Biochemist: The target is a DUF3224 domain-containing protein from a Chloroflexota bacterium, possibly just one domain of it.

Target sequence: MTSTTWHASGEVIEREELLDGRCQVVLDGESDGSGDGAAGVVFAVSLVWLLGREGAIPLSEGYVTVADDAGELNASLDTGAVEASEETGAAAVRARFAVDAAEGELAGFSQLSGDAVGGARVTCDIEVGMESWSGELRLEEIE

Starting minibinder, 75 residues: PKEPEEVLGVVARRLPSGEYNITVLIRRGEEPFTQTAKDVGKKLGAFLLGLFEQEPDRALNYFRFLKLFKRRRNQ

Here is the predicted structure of the unmutated complex.
Amino acid sequence: MTSTTWHASGEVIEREELLDGRCQVVLDGESDGSGDGAAGVVFAVSLVWLLGREGAIPLSEGYVTVADDAGELNASLDTGAVEASEETGAAAVRARFAVDAAEGELAGFSQLSGDAVGGARVTCDIEVGMESWSGELRLEEIE
Amino acid sequence: PKEPEEVLGVVARRLPSGEYNITVLIRRGEEPFTQTAKDVGKKLGAFLLGLFEQEPDRALNYFRFLKLFKRRRNQ
């Protein structure tokens, strides 16, 4: 198994309540190089979950893009959950995304392909505040 | 709150590079409009076109996410 972990942070660029009472947030950010992955990798994340419930709330929808100057991948939610902190009001998000397509050699992974279902995944463990977010994202190649 | 959106059609033009320009015709209420994602990578474009055929609502959400990211990165 080959993997790369990024520590990343950035901004909440969109926060919206949908007609069905769900919240949508959109994040963008960049790695700082403190994980085993390089600095300067950029991320976009979109997450949707139902407002007004206590405890861990399943994500209903999610997408992630990871890119550097050598490549890009795009993944969508496999499973994940959000738990809001009453103390801080931030949302703790833990999720797994299945890679749907990859171009080039992102983080040196030249064998990432959109042809193989379940060939790679992105996991995240992030905290999303009102205006900013931070945490870890990990790319894993599954044999 | 946003009104529900419906995919009425999808047109893709494959560029000489192998990338796609994808245009989606969308209806919100009674006012149809288009949105276009340019220079979508070959593999991502093929994946999205397939997704539009099988799960058009999910494909539209994915497409909108990708457009937002591309605009912010100016790529």

Where does the binder sit?

Structural biologist: On a face made mostly of strands, where the target's hydrophobic Ile13, Val26 and Ala44 and aromatic Tyr63 lie among polar and acidic residues. The binder meets it mainly through two helices. All the structures and effects we discuss are computed, and none comes from measurement.

Biochemist: The first step changes the binder's Lys43 to Asn, in helix 1. What happens?

Structural biologist: Computed binding goes up. Like lysine, asparagine rests against the target's Glu103 and makes a backbone hydrogen bond to it. It also hydrogen-bonds to the backbone of target Ala102, which may explain the gain. This becomes the working design, on which the next mutation is made.

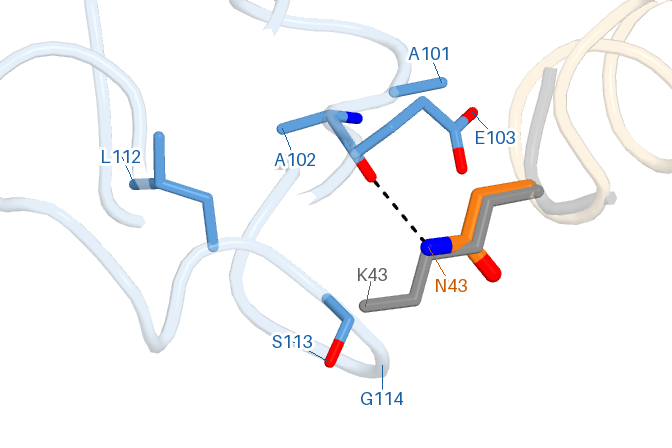
Lys43 to Asn beside target Ala102 and Glu103, with the old side chain gray, the new one orange and target residues blue. In every panel, a dashed line is a polar contact in that particular model; a bond that most other predictions lack is treated as absent in the text.

Biochemist: What about Tyr62 to Ile, in helix 2?

Structural biologist: That is expected to hurt. Tyrosine lies against target Tyr63, Asn74 and Asp100, and hydrogen-bonds to Asp100 and the Ala75 backbone. Isoleucine keeps only the Tyr63 contact, presumably lacking the reach and polar tip for the rest. Tyrosine stays.

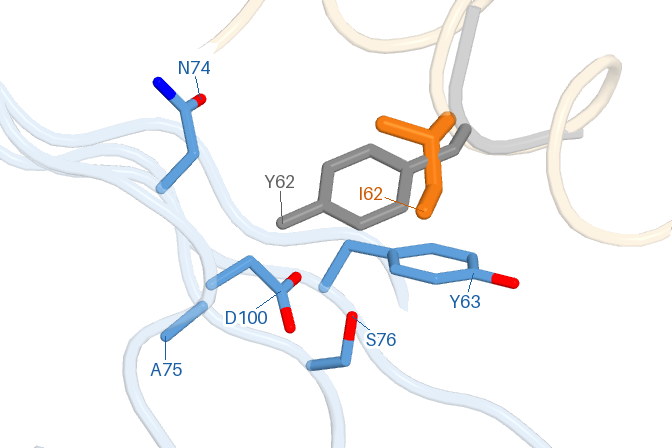
Tyr62 to Ile, with target Tyr63, Asn74, Ala75 and Asp100.

Biochemist: And Pro1 to Arg, in the opening loop?

Structural biologist: Computed binding is about the same. Either residue leans on target Leu19, so arginine finds no new partner. We keep proline.

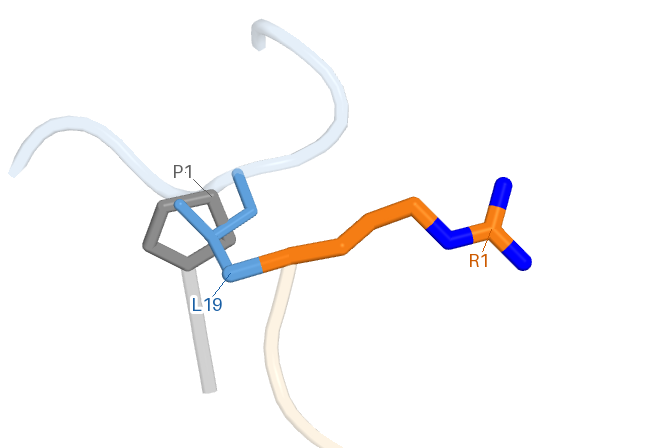
Pro1 to Arg near target Leu19, with the old binder laid onto the new pose.

Biochemist: How does Arg71 to Asp, in helix 2, fare?

Structural biologist: It is expected to help, and joins the working design. Neither residue has a lasting contact with the target, so contacts don't explain this. Less positive charge might suit the binder's own arginine-rich helix, but that is conjecture.

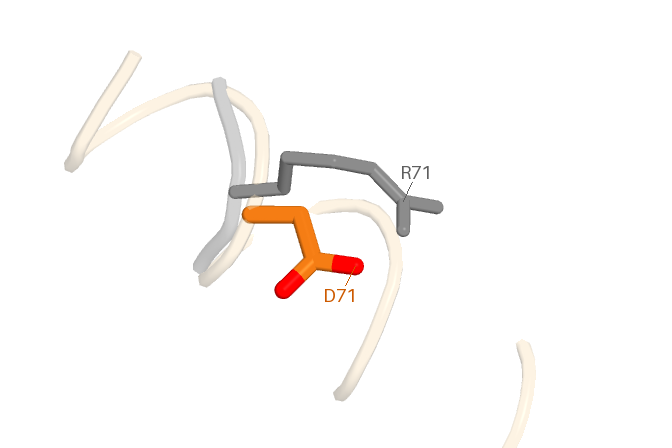
Arg71 to Asp, with no target residue close enough to draw.

Biochemist: Suppose we pair Phe47 to Leu in helix 1 with Arg73 to His in helix 2?

Structural biologist: Computed binding hardly moves. Leucine sits against target Asp100 as phenylalanine does. Arg73 only grazes the target, whereas histidine hydrogen-bonds to its Asp28 and touches its Val42. The binder's Arg72 also gains a salt bridge to target Glu11. The extra contacts bring no net benefit, and neither mutation is kept.

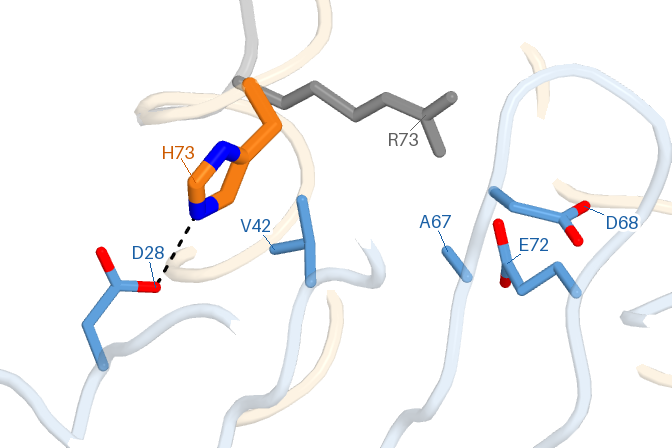
Arg73 to His, with target Asp28 and Val42.

Biochemist: What does Asn61 to Arg do in helix 2?

Structural biologist: It leaves computed binding about level. Asparagine hydrogen-bonds to target Glu61 and touches target Tyr63. Arginine makes a salt bridge with that glutamate but gives up the tyrosine contact, perhaps an even trade. Asparagine remains.

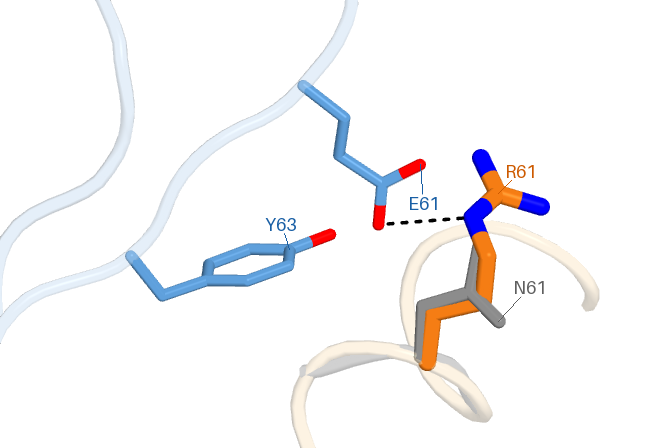
Asn61 to Arg, beside target Glu61 and Tyr63.

Biochemist: And Leu44 to Arg, in helix 1?

Structural biologist: Computed binding goes down sharply. Leucine nestles against target Asn74 and Ala101, with a backbone hydrogen bond to Glu103. Arginine retains these and adds a salt bridge to target Glu72 and a hydrogen bond to Asn74, so its contacts alone don't account for the drop. Possibly, shielding a long, charged side chain from water costs more than those bonds repay. Leucine stays.

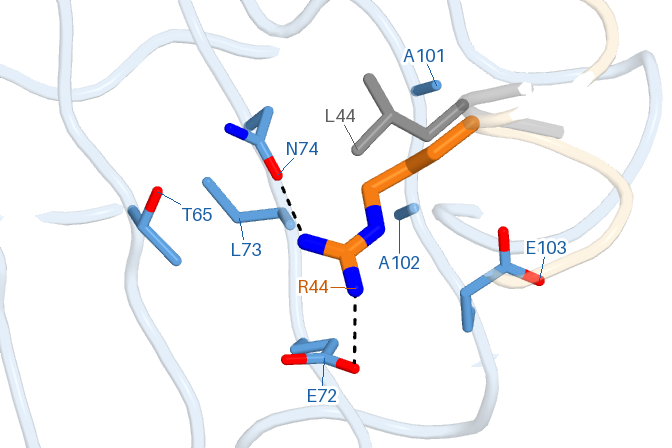
Leu44 to Arg, among target Glu72, Asn74, Ala101 and Glu103.

Biochemist: The next step combines Gly45 to Thr in helix 1 with Phe65 to His in helix 2. The result?

Structural biologist: The pair is expected to help, and both enter the working design. Position 45 has no stable target contact before or after. Phe65 covers target Ala44, Val45, Ser46, Tyr63, Val64 and Thr65. Histidine preserves most of that packing and hydrogen-bonds to Ser46 and Thr65. A polar ring plausibly suits those hydroxyl-bearing neighbours, though the mutations arrive together and neither can take sole credit.

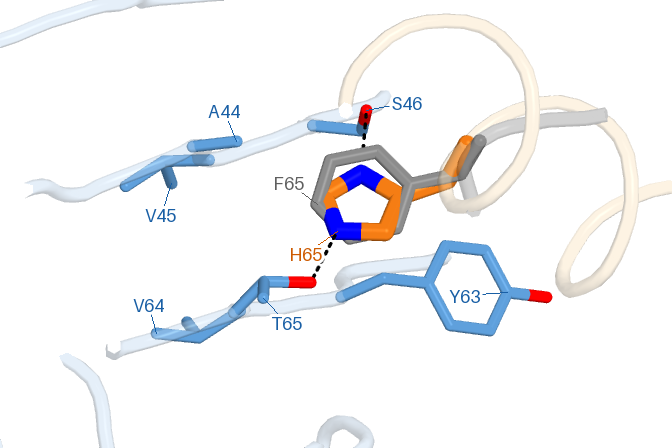
Phe65 to His, with target Ala44, Ser46, Tyr63 and Thr65.

Biochemist: What about Asn61 to Tyr?

Structural biologist: It is expected to hurt badly, so we keep asparagine, with its hydrogen bond to target Glu61 and contact with Tyr63. The variant cannot be placed reliably on the target, leaving its contacts unknown. The rigid ring may not fit where flexible arginine does.

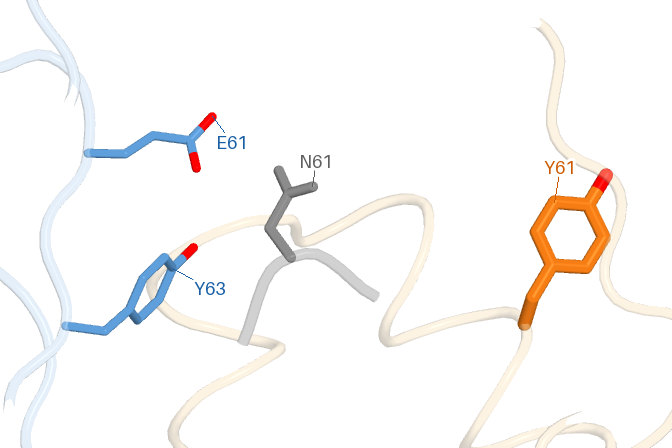
Asn61 to Tyr near target Glu61 and Tyr63, with the variant laid onto the earlier design's pose.

Biochemist: And Tyr62 to Ala?

Structural biologist: Computed binding goes down. Here tyrosine hydrogen-bonds to target Asp100 and the backbones of Asn74 and Ala75, while alanine reaches only target Tyr63. As with isoleucine, lost packing and hydrogen bonds are the likely cause. Tyrosine is retained.

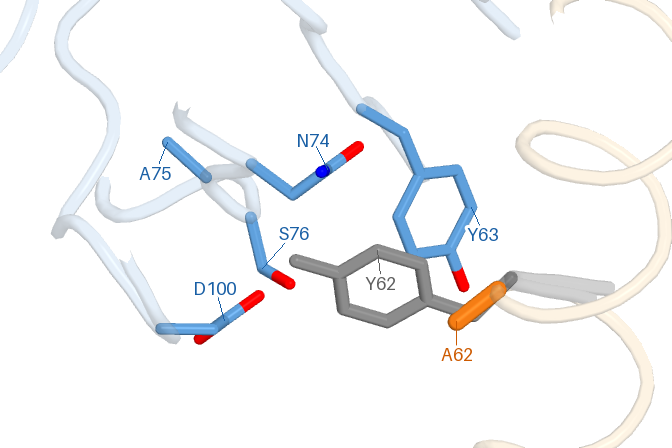
Tyr62 to Ala, with target Tyr63, Asn74, Ala75 and Asp100.

Biochemist: How about Arg58 to Val, in helix 2?

Structural biologist: No real change is predicted. Arginine's hydrogen bond to target Ser76 disappears and valine merely brushes target Tyr63, suggesting that the bond is worth little. The working design is unchanged.

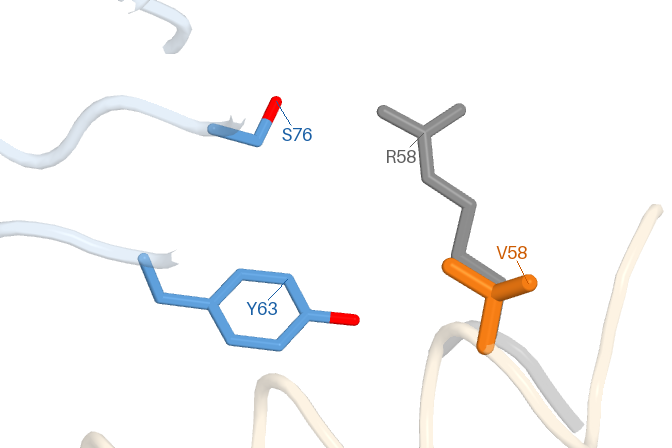
Arg58 to Val, near target Tyr63 and Ser76.

Biochemist: What follows from His65 to Leu?

Structural biologist: This mutation is expected to hurt, so histidine stays. Leucine covers the same patch but cannot make histidine's hydrogen bonds to target Ser46 and Thr65. That supports a role for those bonds, although ring shape could matter too.

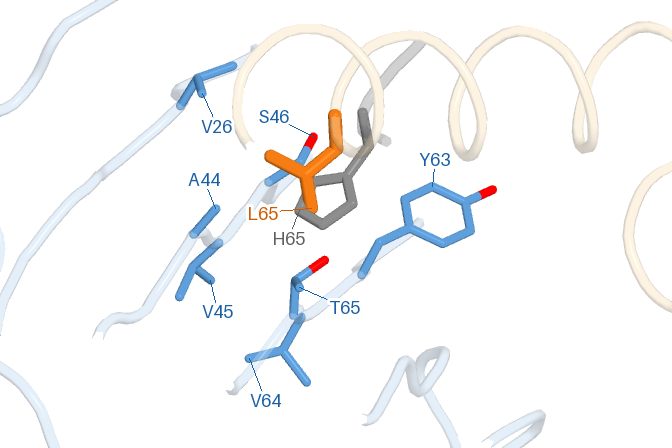
His65 to Leu, with target Ala44, Ser46, Tyr63 and Thr65.

Biochemist: And Phe47 to Arg together with Tyr62 to Phe?

Structural biologist: Computed binding goes down a long way, and neither is kept. Arg47 replaces packing against target Asp100 with a salt bridge. Phe62 still meets target Tyr63, Asn74 and Asp100, but has no hydroxyl for tyrosine's hydrogen bonds. That loss fits the other results at binder position 62, yet Arg47 may share the blame.

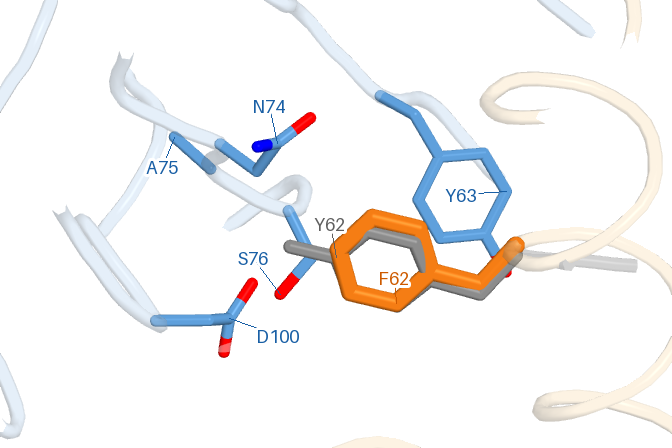
Tyr62 to Phe, with target Tyr63, Asn74, Ala75 and Asp100.

Biochemist: What about Glu3 to Tyr in the opening loop, plus Arg73 to Trp?

Structural biologist: Together they leave computed binding much as it is. Either residue at position 3 only skims target Leu19. Tryptophan settles against target Val42 and Asp68, where arginine scarcely reaches Val42, but the added contact brings no evident gain. Neither is carried forward.

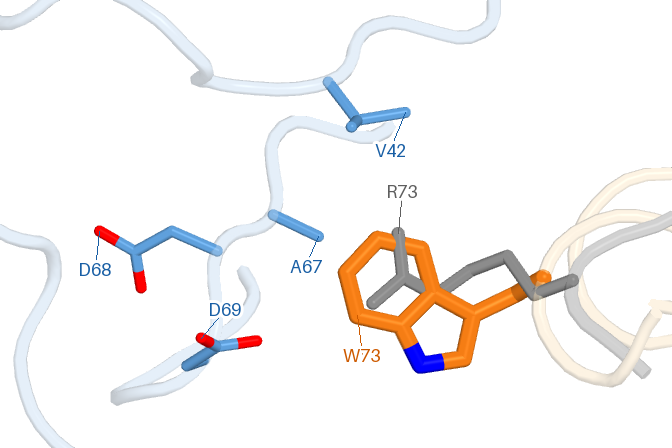
Arg73 to Trp, beside target Val42 and Asp68.

Biochemist: And Arg58 to Ser?

Structural biologist: Computed binding holds steady. Like valine, serine loses the bond to target Ser76 and only grazes target Tyr63. Arginine stays.

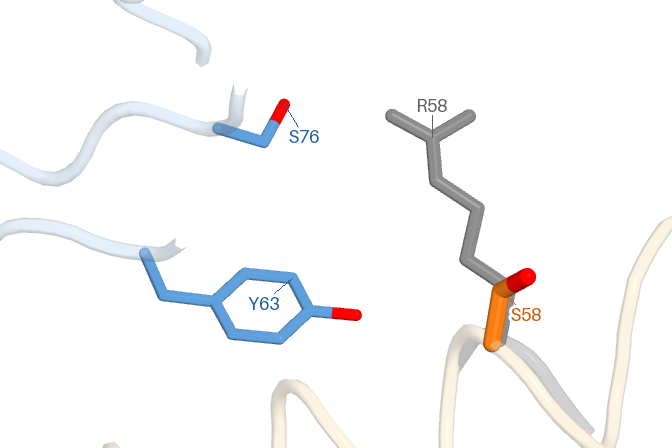
Arg58 to Ser, near target Tyr63 and Ser76.

Biochemist: What does Pro4 to Val do in the opening loop?

Structural biologist: It is expected to make little difference. Proline has only a glancing contact with target Leu19, and valine has no persistent one, so little seems to be at stake. We keep proline.

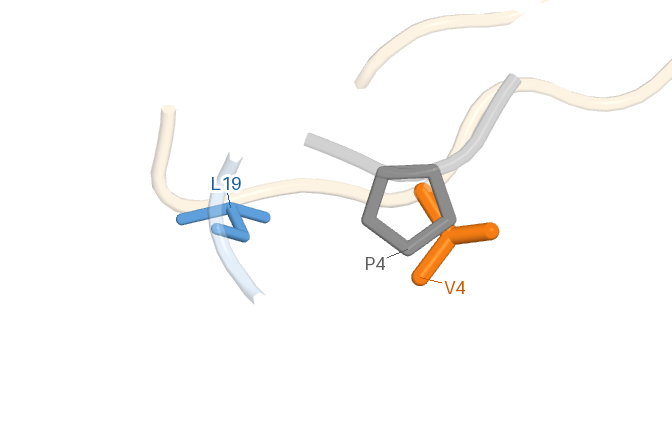
Pro4 to Val, near target Leu19.

Biochemist: How does Arg58 to Ala fare?

Structural biologist: Computed binding is essentially unchanged, as is the working design. Alanine also drops the bond to target Ser76 and hardly meets target Tyr63, again suggesting that this side chain is dispensable.

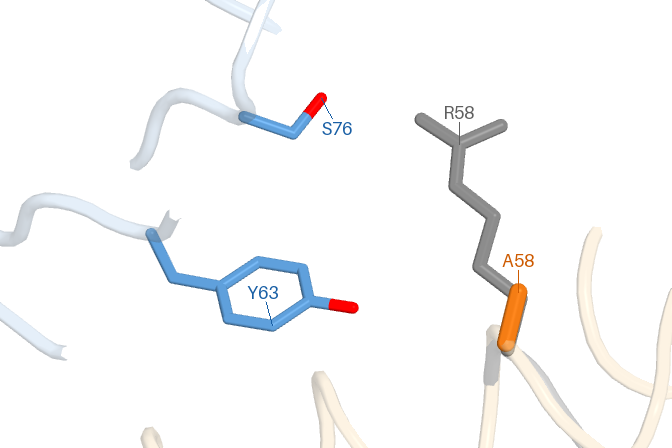
Arg58 to Ala, near target Tyr63 and Ser76.

Biochemist: And Leu68 to Arg, in helix 2?

Structural biologist: The predicted effect is neutral. Leucine lies against target Ile13 and Val26. Arginine keeps Val26, loses Ile13 and forms a salt bridge with target Glu14, which may compensate. Leucine remains.

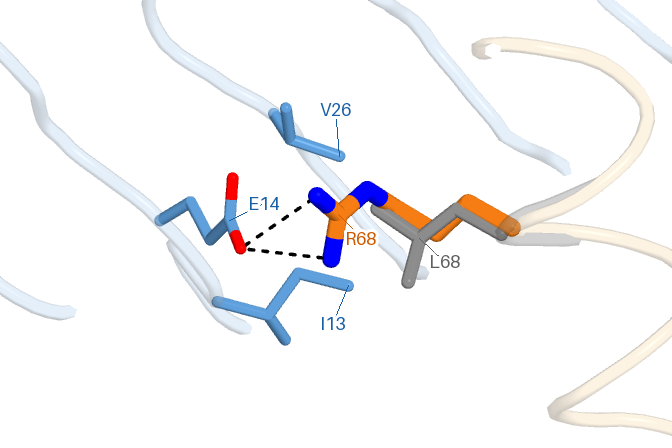
Leu68 to Arg, with target Ile13, Glu14 and Val26.

Biochemist: Which design comes out best overall?

Structural biologist: The one carrying Lys43 to Asn, Gly45 to Thr, Phe65 to His and Arg71 to Asp. Its computed binding is far above that of the start, and its interface is predicted with confidence.

Final sequence: PKEPEEVLGVVARRLPSGEYNITVLIRRGEEPFTQTAKDVGKNLTAFLLGLFEQEPDRALNYFRHLKLFKDRRNQ

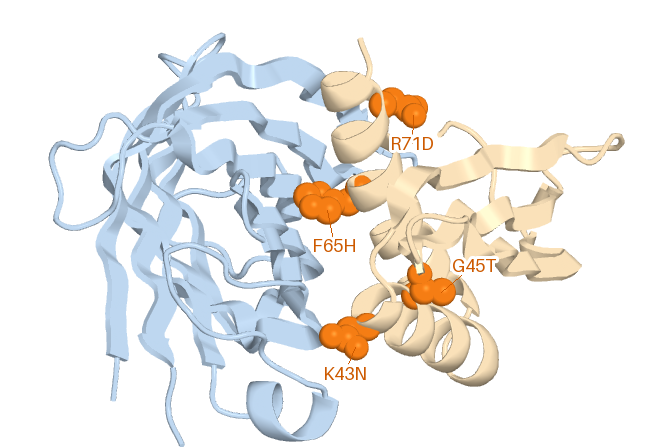
The whole final complex, with the target pale blue, the binder pale orange and side chains that differ from the start as orange spheres.

Biochemist: So what does this target want from a binder?

Structural biologist: The predictions favor rings on helix 2 that both pack and hydrogen-bond: Tyr62 toward target Asn74, Ala75 and Asp100, and His65 toward target Ser46 and Thr65. On helix 1 they favor nonpolar Leu44 against target Asn74 and Ala101, and Asn43 bonding to the target's backbone. Off the interface, they prefer aspartate to arginine at binder position 71.

The binder's Phe69 adds packing, and its Lys70 and Arg72 form salt bridges with target Glu72 and Asp28 respectively, though no step tests them. Binder positions 58, 68 and 73 and the opening loop tolerate the mutations tried.

In the binder, the predictions argue against arginine at 44, tyrosine at 61, leucine at 65 and giving up Tyr62. Acidic as this target is, adding an arginine for a salt bridge is not enough to raise computed binding.